# Substitutions in a minibinder directed at a Pasteurellaceae terminase

The target is a terminase from Pasteurellaceae, and the sequence studied may represent a single domain of the protein. The binding site combines one face of a helix with neighbouring strand and loop segments.

Target sequence: MSIRRKITILKPTDYGKQENGYYHLYFILTDPFFNGETGIDNCVLSVSCSSIKEGKKFDDTCVIKQGEHEFIKKDSFIFYEHLRVDNAEEIQCGIDNGNFIAKDVINDDLYQRILKGILRSKSIERRYVRFLKSAIAQDACADIFN

Starting 77-residue binder: QAVFTEEERELIEEHEDAYLDVFDRFLDAVLARGPKPTREELEEIMREALAELKEENPAVAAVLERVLLIAIERIPR

Co-folded model of the target and the binder:
């Protein structure tokens, strides 16, 4: 398959054995693009989410209601602190070898909400805004500035 | 995988602020241009963004110019 925007995947966690040997859901936010800042091709932006736990503070920039995605069984927040750059070929390899599990593609409404949150969340480093601009210039993601 | 030689990486690292400033201004100008700029428009934006850096540090500007030409090839026209 081709790795592209709106795809979701389950990745095993660094701490999966701690909590129940489980996966985190990641949202692929861009098509592959050339990251001129690092000089690395085939980059995508991706971000995870986490369930909202009663009594715990969380980044409420982008909240996903239970059922907006097949894996989301409880209201969840986009964990912008975990926004990352991934290599599209490595993601594809992970899907092919069964380490990552492809899930439902998200609709445009959820996609736009997640993407726009990059500009609003207090957890976002400036370099990720530059990476987003690069992707937009290459038509690799939605243009949330206009 | 990265398009930089070790020498180029060291040069960028030493002058990172200037490099990123030009790169960010290039991106902002491209985004302000709107959809489907022409190749000529993109090259003009690149030349304008690089002008000061070319005078201050031609070696860094040369690396950035190569990178921006790669980026231009990826921008739909």
């Amino acid at each position: 398959m081709s790795i592209r925007r709106k795809i979701t995947i389950l990745k095993p966690t660094d701490y999966g054995k701690q909590e129940n040997g489980y996966y985190h859901l990641y949202f692929i936010l861009t098509d592959p693009f050339f990251n001129g800042e690092t000089g690395i091709d085939n980059c995508v932006l991706s971000v995870s989410c986490s369930s909202i736990k009663e009594g715990k503070k969380f980044d409420d920039t982008c909240v996903i209601k239970q059922g907006e995605h097949e894996f989301i069984k409880k209201d969840s927040f986009i964990f912008y602190e975990h926004l990352r750059v991934d290599n599209a070929e490595e993601i594809q390899c992970g899907i092919d070898n069964g380490n990552f599990i492809a899930k439902d593609v998200i609709n445009d409404d959820l996609y736009q909400r997640i993407l726009k949150g990059i500009l609003r969340s207090k957890s976002i480093e400036r370099r990720y805004v530059r990476f987003l601009k690069s992707a937009i210039a290459q038509d690799a993601c939605a243009d949330i500035f206009n | 995988q990265a398009v930089f030689t070790e020498e180029e990486r060291e040069l960028i690292e030493e002058h990172e602020d200037a490099y990123l400033d030009v790169f960010d201004r290039f991106l902002d100008a491209v985004l302000a241009r709107g959809p489907k700029p022409t190749r000529e428009e993109l090259e003009e934006i690149m030349r304008e963004a690089l002008a000061e850096l070319k005078e201050e540090n031609p070696a860094v500007a040369a690396v950035l110019e190569r990178v921006l030409l790669i980026a231009i090839e990826r921008i739909p026209r």

In the starting design, the binder's N-terminal loop lies along target Thr38 and Gly39. Its first helix spans target Gly36 and Glu37 and the helical stretch from target Arg130 to Ala137. Its third helix and C-terminal loop meet target Phe34, Asp41, Gln138 and Asp139.

Every structure and every gain, loss or neutral effect described here is computed, not measured. Each mutant is built from and compared with the best design so far, called the parent sequence. Residues belong to the binder unless assigned to the target.

## Asparagine in place of Ala2, tyrosine in place of Phe23, glutamate in place of Asp24 and glycine in place of Val67

Together, these substitutions are expected to strengthen binding. Ala2 only grazes the target, whereas Asn2 hydrogen bonds to the backbone of target Thr38 and packs against target Gly39 and Ile40. Tyr23 retains the phenylalanine's packing and adds hydrogen bonds to target Ser134 and the backbone of target Glu37. The longer Glu24 keeps the salt bridge to target Lys133 and also reaches target Arg126. Gly67 gives up most of the valine's packing.

The new polar contacts plausibly account for the gain, although no substitution can be credited individually. This mutant becomes the parent sequence.

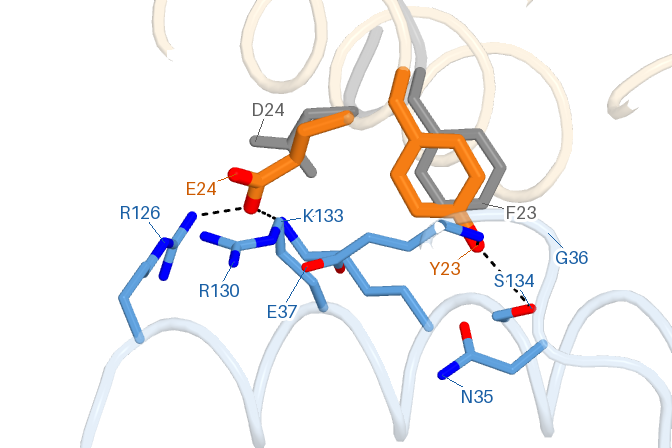
Tyrosine in place of Phe23 and glutamate in place of Asp24 near target Glu37, Arg126, Lys133 and Ser134, with old side chains gray, new ones orange and target residues blue. Here and below, any dashes link polar atoms that lie close in one sampled model; the text counts only contacts that most of the models share.

## Leucine in place of Phe4

Predicted affinity is lost as a result of this substitution. Leucine packs against target Thr38 and Gly39 as phenylalanine does, but Asn2 loses its hydrogen bond, while Gln1 gains a backbone bond to target Asp41. An aromatic ring may seat the N-terminal loop better against this stretch of the target. Phe4 stays.

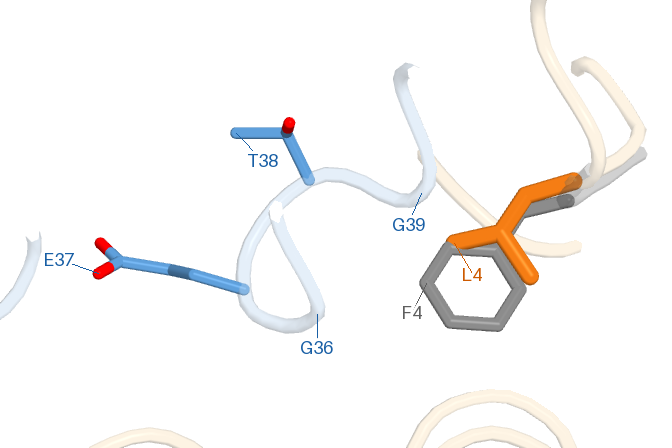
Leucine in place of Phe4 beside target Thr38 and Gly39.

## Proline in place of Asn2

By the model's reckoning, the proline mutant is a weaker binder than the parent sequence. Proline has no hydrogen bond donor to offer target Thr38 and only brushes target Gly39 and Ile40. Neighbouring Val3 also loses its packing on target Gly39, suggesting that the rigid ring disturbs the loop. Asn2 is retained.

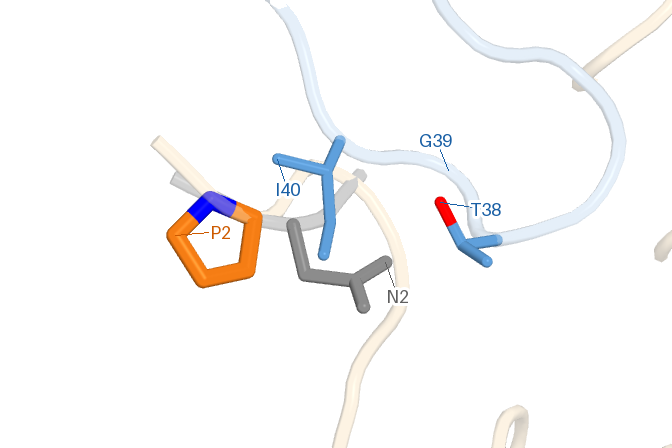
Proline in place of Asn2 beside target Thr38, Gly39 and Ile40.

## Tryptophan in place of Ile70

The predicted effect on target engagement is a reduction. Tryptophan preserves the third helix's contact with target Phe34 and adds a hydrogen bond to target Asp41. However, Asn2 and Val3 lose packing, and Tyr19 loses its bond to the backbone of target Glu37. The bulky indole may displace other parts of the interface, and it is not kept.

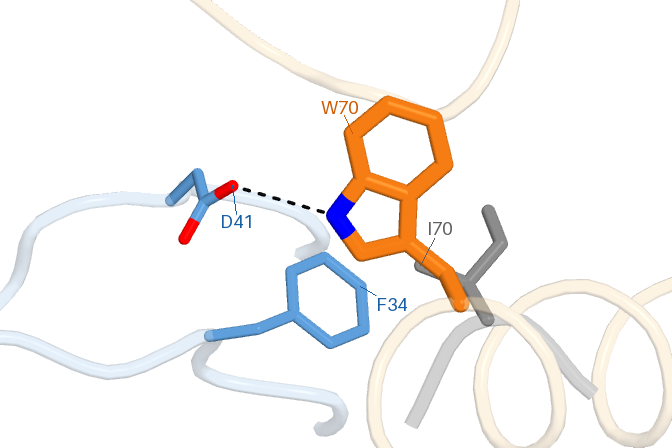
Tryptophan in place of Ile70 with target Phe34 and Asp41.

## Histidine in place of Gln1, tyrosine in place of Phe4, histidine in place of Tyr19 and glutamate in place of Leu20

With these four substitutions, computed binding stays about level. Position 1 remains peripheral, Tyr4 preserves the aromatic packing, and His19 keeps a hydrogen bond to the backbone of target Glu37. Glu20 forms a salt bridge with target Arg130 but sits near the like charge of target Glu37, and Tyr23 exchanges its hydrogen bonds for one to the backbone of target Gly36. Gains and losses may cancel, and the parent sequence stands.

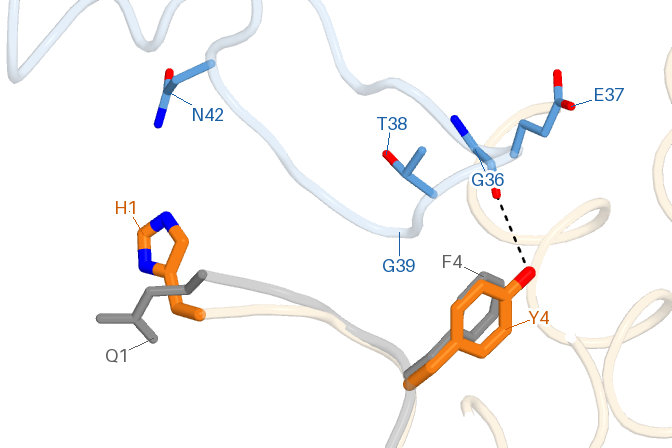
Tyrosine in place of Phe4 and histidine in place of Gln1 near target Thr38, Gly39 and Asn42.

## Isoleucine in place of Leu20

The isoleucine mutant is predicted to keep the affinity of the parent sequence. Both isomers pack against target Glu37 and Arg130, so branching seems to matter little at this first-helix position. Glu24 loses its bridge to target Lys133 while Leu27 gains packing on target Arg130. Leu20 remains.

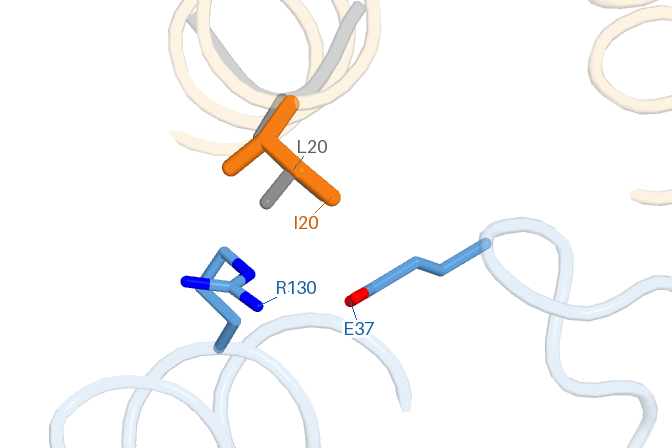
Isoleucine in place of Leu20 with target Glu37 and Arg130.

## Histidine in place of Asn2, methionine in place of Phe4, glycine in place of Tyr23 and proline in place of Glu24

This combination is expected to weaken binding greatly. The complex cannot be modelled with confidence, so no new contacts can be assigned. The mutant lacks the tyrosine's hydrogen bonds and the glutamate's salt bridges, and adjacent glycine and proline residues could destabilize the first helix. It is discarded.

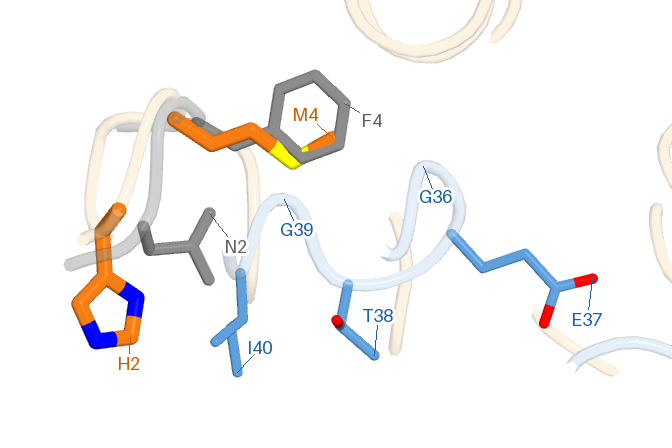
Methionine in place of Phe4 and histidine in place of Asn2 with target residues Gly36 to Ile40.

## Glutamate in place of Ala71

Modelled affinity is gained through this single substitution. Alanine in the third helix packs only against target Phe34. Glutamate keeps that contact, extends to target Gln138, and hydrogen bonds to both target Ser134 and Gln138. Its methylene groups appear to supply packing while its carboxylate reaches polar partners, outweighing contacts lost by Tyr19 and Ile75. This mutant becomes the parent sequence.

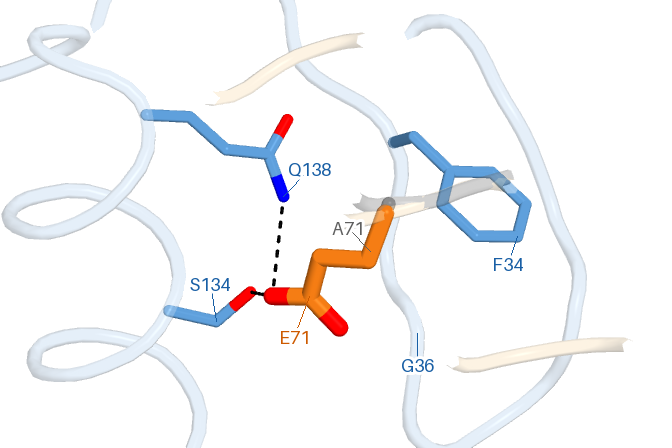
Glutamate in place of Ala71 among target Phe34, Ser134 and Gln138.

## Glutamine in place of Glu24, alanine in place of Asp28, isoleucine in place of Leu31 and leucine in place of Gly67

The model rates this mutant a far weaker binder than the parent sequence. The binder shifts position, and none of the four new residues holds a steady contact. Neutralizing positions 24 and 28 removes the salt bridges to target Arg126 and Lys133, which may free the first helix. Leucine could also crowd position 67, and the effects cannot be separated. None is carried forward.

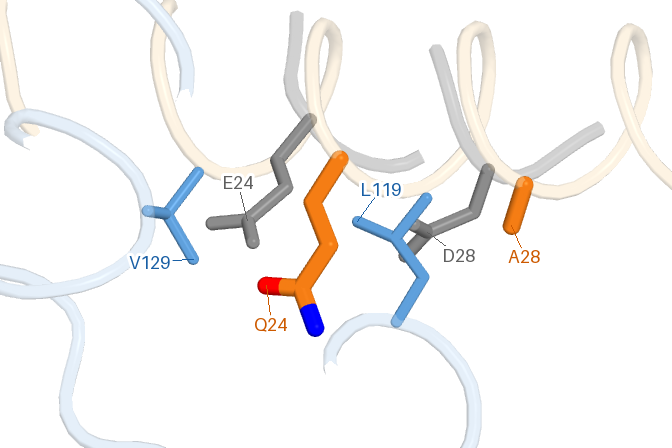
Glutamine in place of Glu24 and alanine in place of Asp28 with target Leu119 and Val129, the old binder overlaid on the new pose.

## Tyrosine in place of Val3, tyrosine in place of Leu20, asparagine in place of Tyr23 and tryptophan in place of Glu24

Predicted target engagement is sharply reduced. The substituted positions abandon their former partners for another surface: Tyr3 meets target Gly16, Tyr20 meets target His24 and Tyr26, Asn23 meets target Tyr15, and Trp24 meets target Arg84 and Asp86. Losing the ring at position 23 and the charge at 24 while adding bulk probably spoils the original fit. The parent sequence is unchanged.

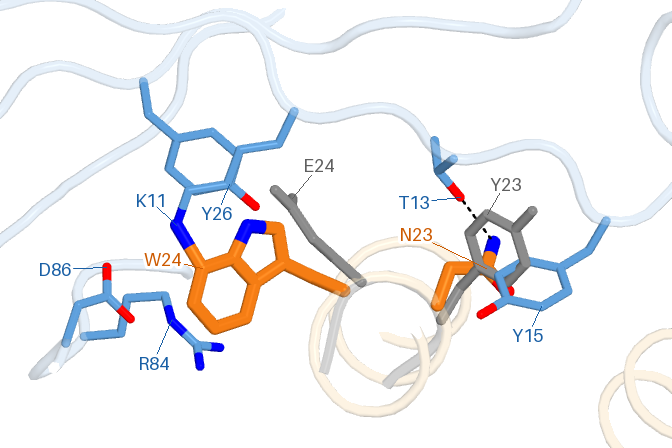
Tryptophan in place of Glu24 and asparagine in place of Tyr23 near target Tyr15, Arg84 and Asp86, the old binder overlaid on the new pose.

## Aspartate in place of Asn2, alanine in place of Leu20, aspartate in place of Glu71 and glutamate in place of Ile75

Computed binding goes down steeply for this set. Asp2 loses the hydrogen bond to target Thr38, and Ala20 no longer reaches target Glu37. The shorter Asp71 still bonds to target Gln138 but trades target Ser134 for the backbone of target Gly36. Glu75 packs on target Gln138 instead of Ala137. Added negative charge near target Asp41 and Asp139 may compound these losses, and the set is dropped.

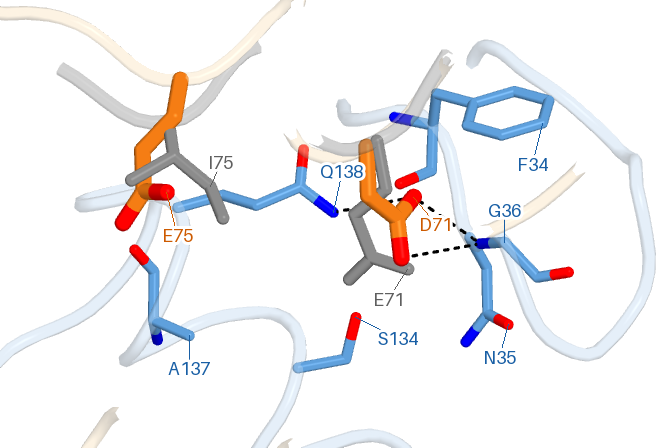
Aspartate in place of Glu71 and glutamate in place of Ile75 near target Phe34, Ser134, Ala137 and Gln138.

## Leucine in place of Ile75

The leucine mutant is predicted to lose affinity. In the C-terminal loop, it keeps the isoleucine's packing on target Ala137 and adds target Gln138, so the contacts do not explain the decline. Ile75 stays.

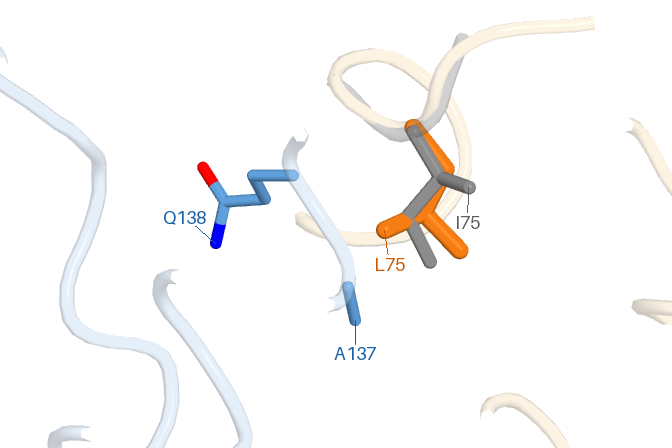
Leucine in place of Ile75 beside target Ala137 and Gln138.

## Isoleucine in place of Leu31

This substitution is expected to leave binding essentially unchanged. Isoleucine still packs against target Lys133 and Ile136, exchanges target Ala137 for Phe145, and makes a backbone hydrogen bond to target Asn146. Either aliphatic residue appears to suit this patch, so isoleucine alone is unlikely to explain the earlier shifted pose that included it. Leu31 is retained.

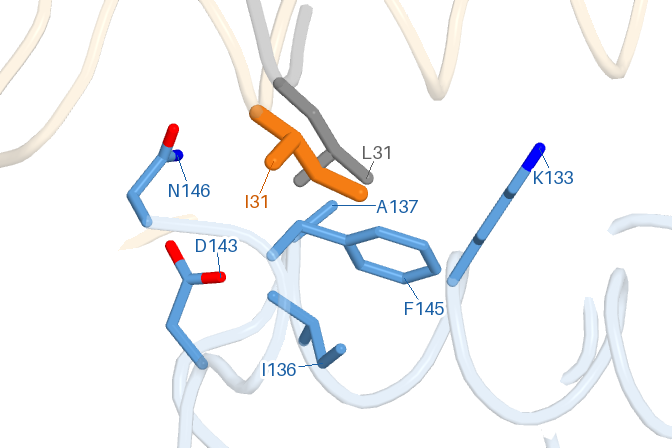
Isoleucine in place of Leu31 near target Lys133, Ile136, Ala137, Phe145 and Asn146.

## Glutamate in place of Phe4, tyrosine in place of Leu20, leucine in place of Ile70 and threonine in place of Pro76

Predicted affinity falls as a result of these substitutions. Tyr20 and Leu70 keep their predecessors' partners, but both ends of the binder loosen. Glu4 gives up target Thr38 and Gly39, Asn2 loses its hold, and Thr76 leaves target Gln138 and Asp139. The result is consistent with an aromatic preference at position 4, without isolating it. The mutant is not kept.

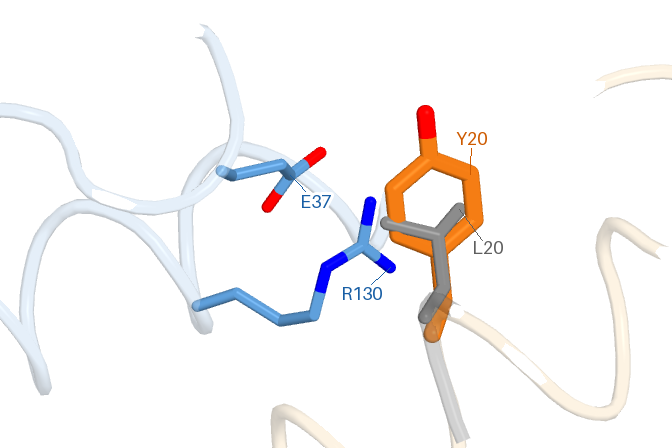
Tyrosine in place of Leu20 with target Glu37 and Arg130.

## Asparagine in place of Arg74

In the model, this mutant binds about as well as the parent sequence. Asparagine retains contact with target Gln138 but loses the arginine's packing on target Phe34 and its salt bridge to target Asp41. That bridge evidently contributes little, perhaps because water competes for both charges. Arg74 remains.

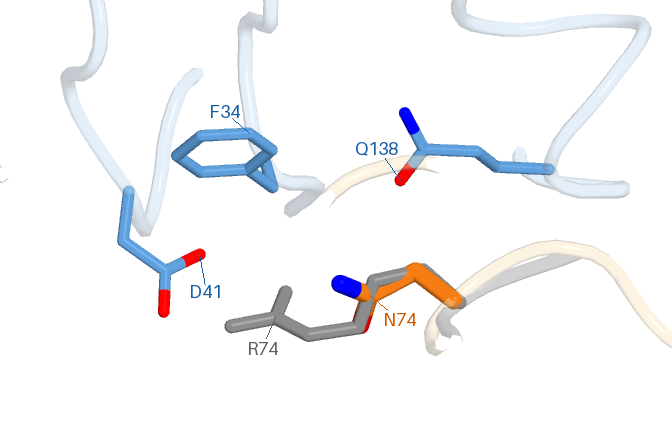
Asparagine in place of Arg74 with target Phe34, Asp41 and Gln138.

## Glutamine in place of Phe4, tryptophan in place of Leu20, alanine in place of Leu31 and phenylalanine in place of Ile70

Modelled target engagement is reduced relative to the parent sequence. Gln4 hydrogen bonds to the backbone of target Glu37 and Thr38, Trp20 bonds to target Glu37, and Phe70 keeps contact with target Phe34. However, Ala31 loses the leucine's packing on the target helix, and Asn2 again loses its bond. The new hydrogen bonds apparently fail to compensate, and the parent sequence stands.

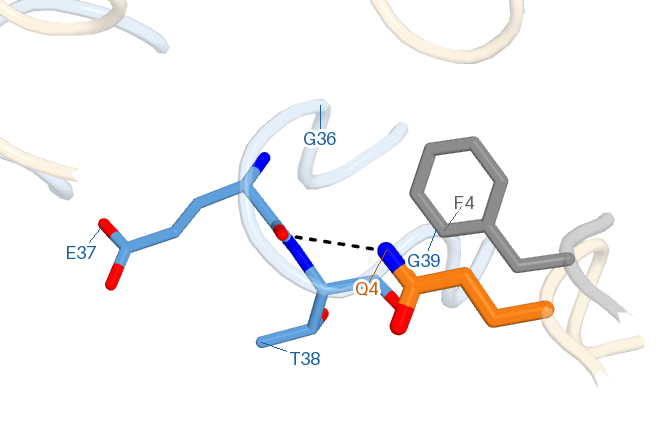
Glutamine in place of Phe4 beside target Glu37, Thr38 and Gly39.

## Phenylalanine in place of Val3, lysine in place of Glu10, phenylalanine in place of Tyr19 and glutamine in place of Arg74

Predicted binding holds steady with this combination. Phe3 keeps the backbone hydrogen bond to target Gly39 and packs on target Phe34 and Asp41. Position 10 has no lasting contact before or after. Phe19 lacks the hydroxyl that bonds to target Glu37, and Gln74 forgoes the salt bridge, suggesting that both interactions are dispensable here. These substitutions are not adopted.

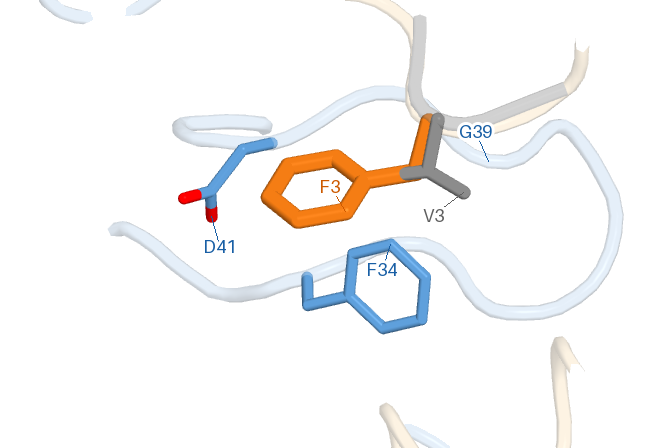
Phenylalanine in place of Val3 among target Phe34, Gly39 and Asp41.

## Histidine in place of Asn2, serine in place of Leu20, alanine in place of Gly67 and leucine in place of Pro76

The mutant is predicted to retain roughly the affinity of the parent sequence. His2 keeps only the packing on target Ile40, and Leu76 makes no steady contact. Meanwhile, Ser20 replaces packing with a hydrogen bond to target Glu37, Ala67 packs on target Gly36, and Gln1 bonds to the backbone of target Asp41. The Asn2 hydrogen bond thus seems replaceable when other contacts form. The parent sequence is kept.

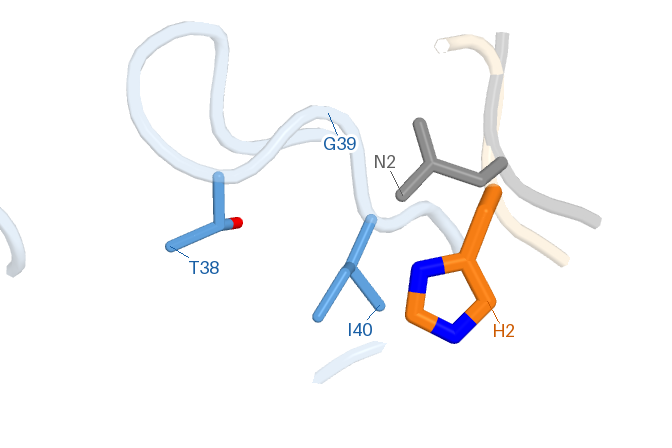
Histidine in place of Asn2 beside target Thr38, Gly39 and Ile40.

## The best design and what the target favors

The best design carries Asn2, Tyr23, Glu24, Gly67 and Glu71. It is predicted to bind far better than the starting design, and its interface is modelled with confidence.

Final sequence: QNVFTEEERELIEEHEDAYLDVYERFLDAVLARGPKPTREELEEIMREALAELKEENPAVAAVLERGLLIEIERIPR

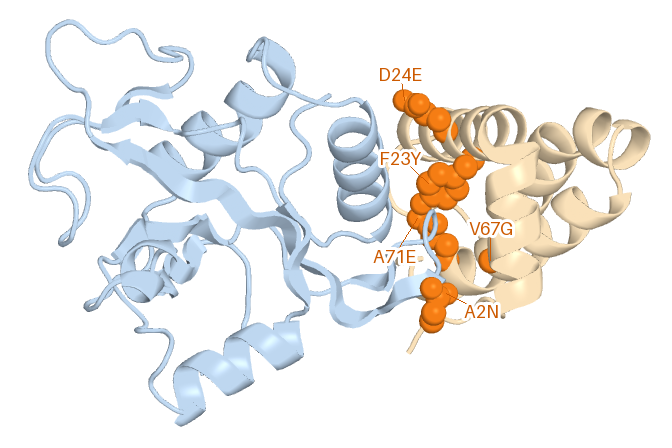
The whole final complex, with the target pale blue, the binder pale orange and side chains that differ from the start as orange spheres.

The predictions favor a first helix that presents tyrosine at 23 to target Glu37 and Ser134, acidic residues at 24 and 28 to the basic patch around target Lys133, and aliphatic residues at 27 and 31 to the target helix. In the third helix, they favor isoleucine at 70 against target Phe34 and glutamate at 71 reaching target Ser134 and Gln138. Glu71 is the only improvement isolated by a single substitution. At the ends, they favor asparagine at 2, backbone pairing of position 3 with target Gly39, an aromatic ring at 4 and isoleucine at 75.

Positions 19, 20 and 74 appear tolerant, and position 67 accepts glycine or alanine. The predictions disfavor proline at 2, leucine at 4 or 75, and tryptophan at 70. Every mutant that replaces Tyr23 or Glu24 fares far worse, although always alongside other substitutions. An added contact is no guarantee of higher predicted affinity, particularly when it costs contacts elsewhere.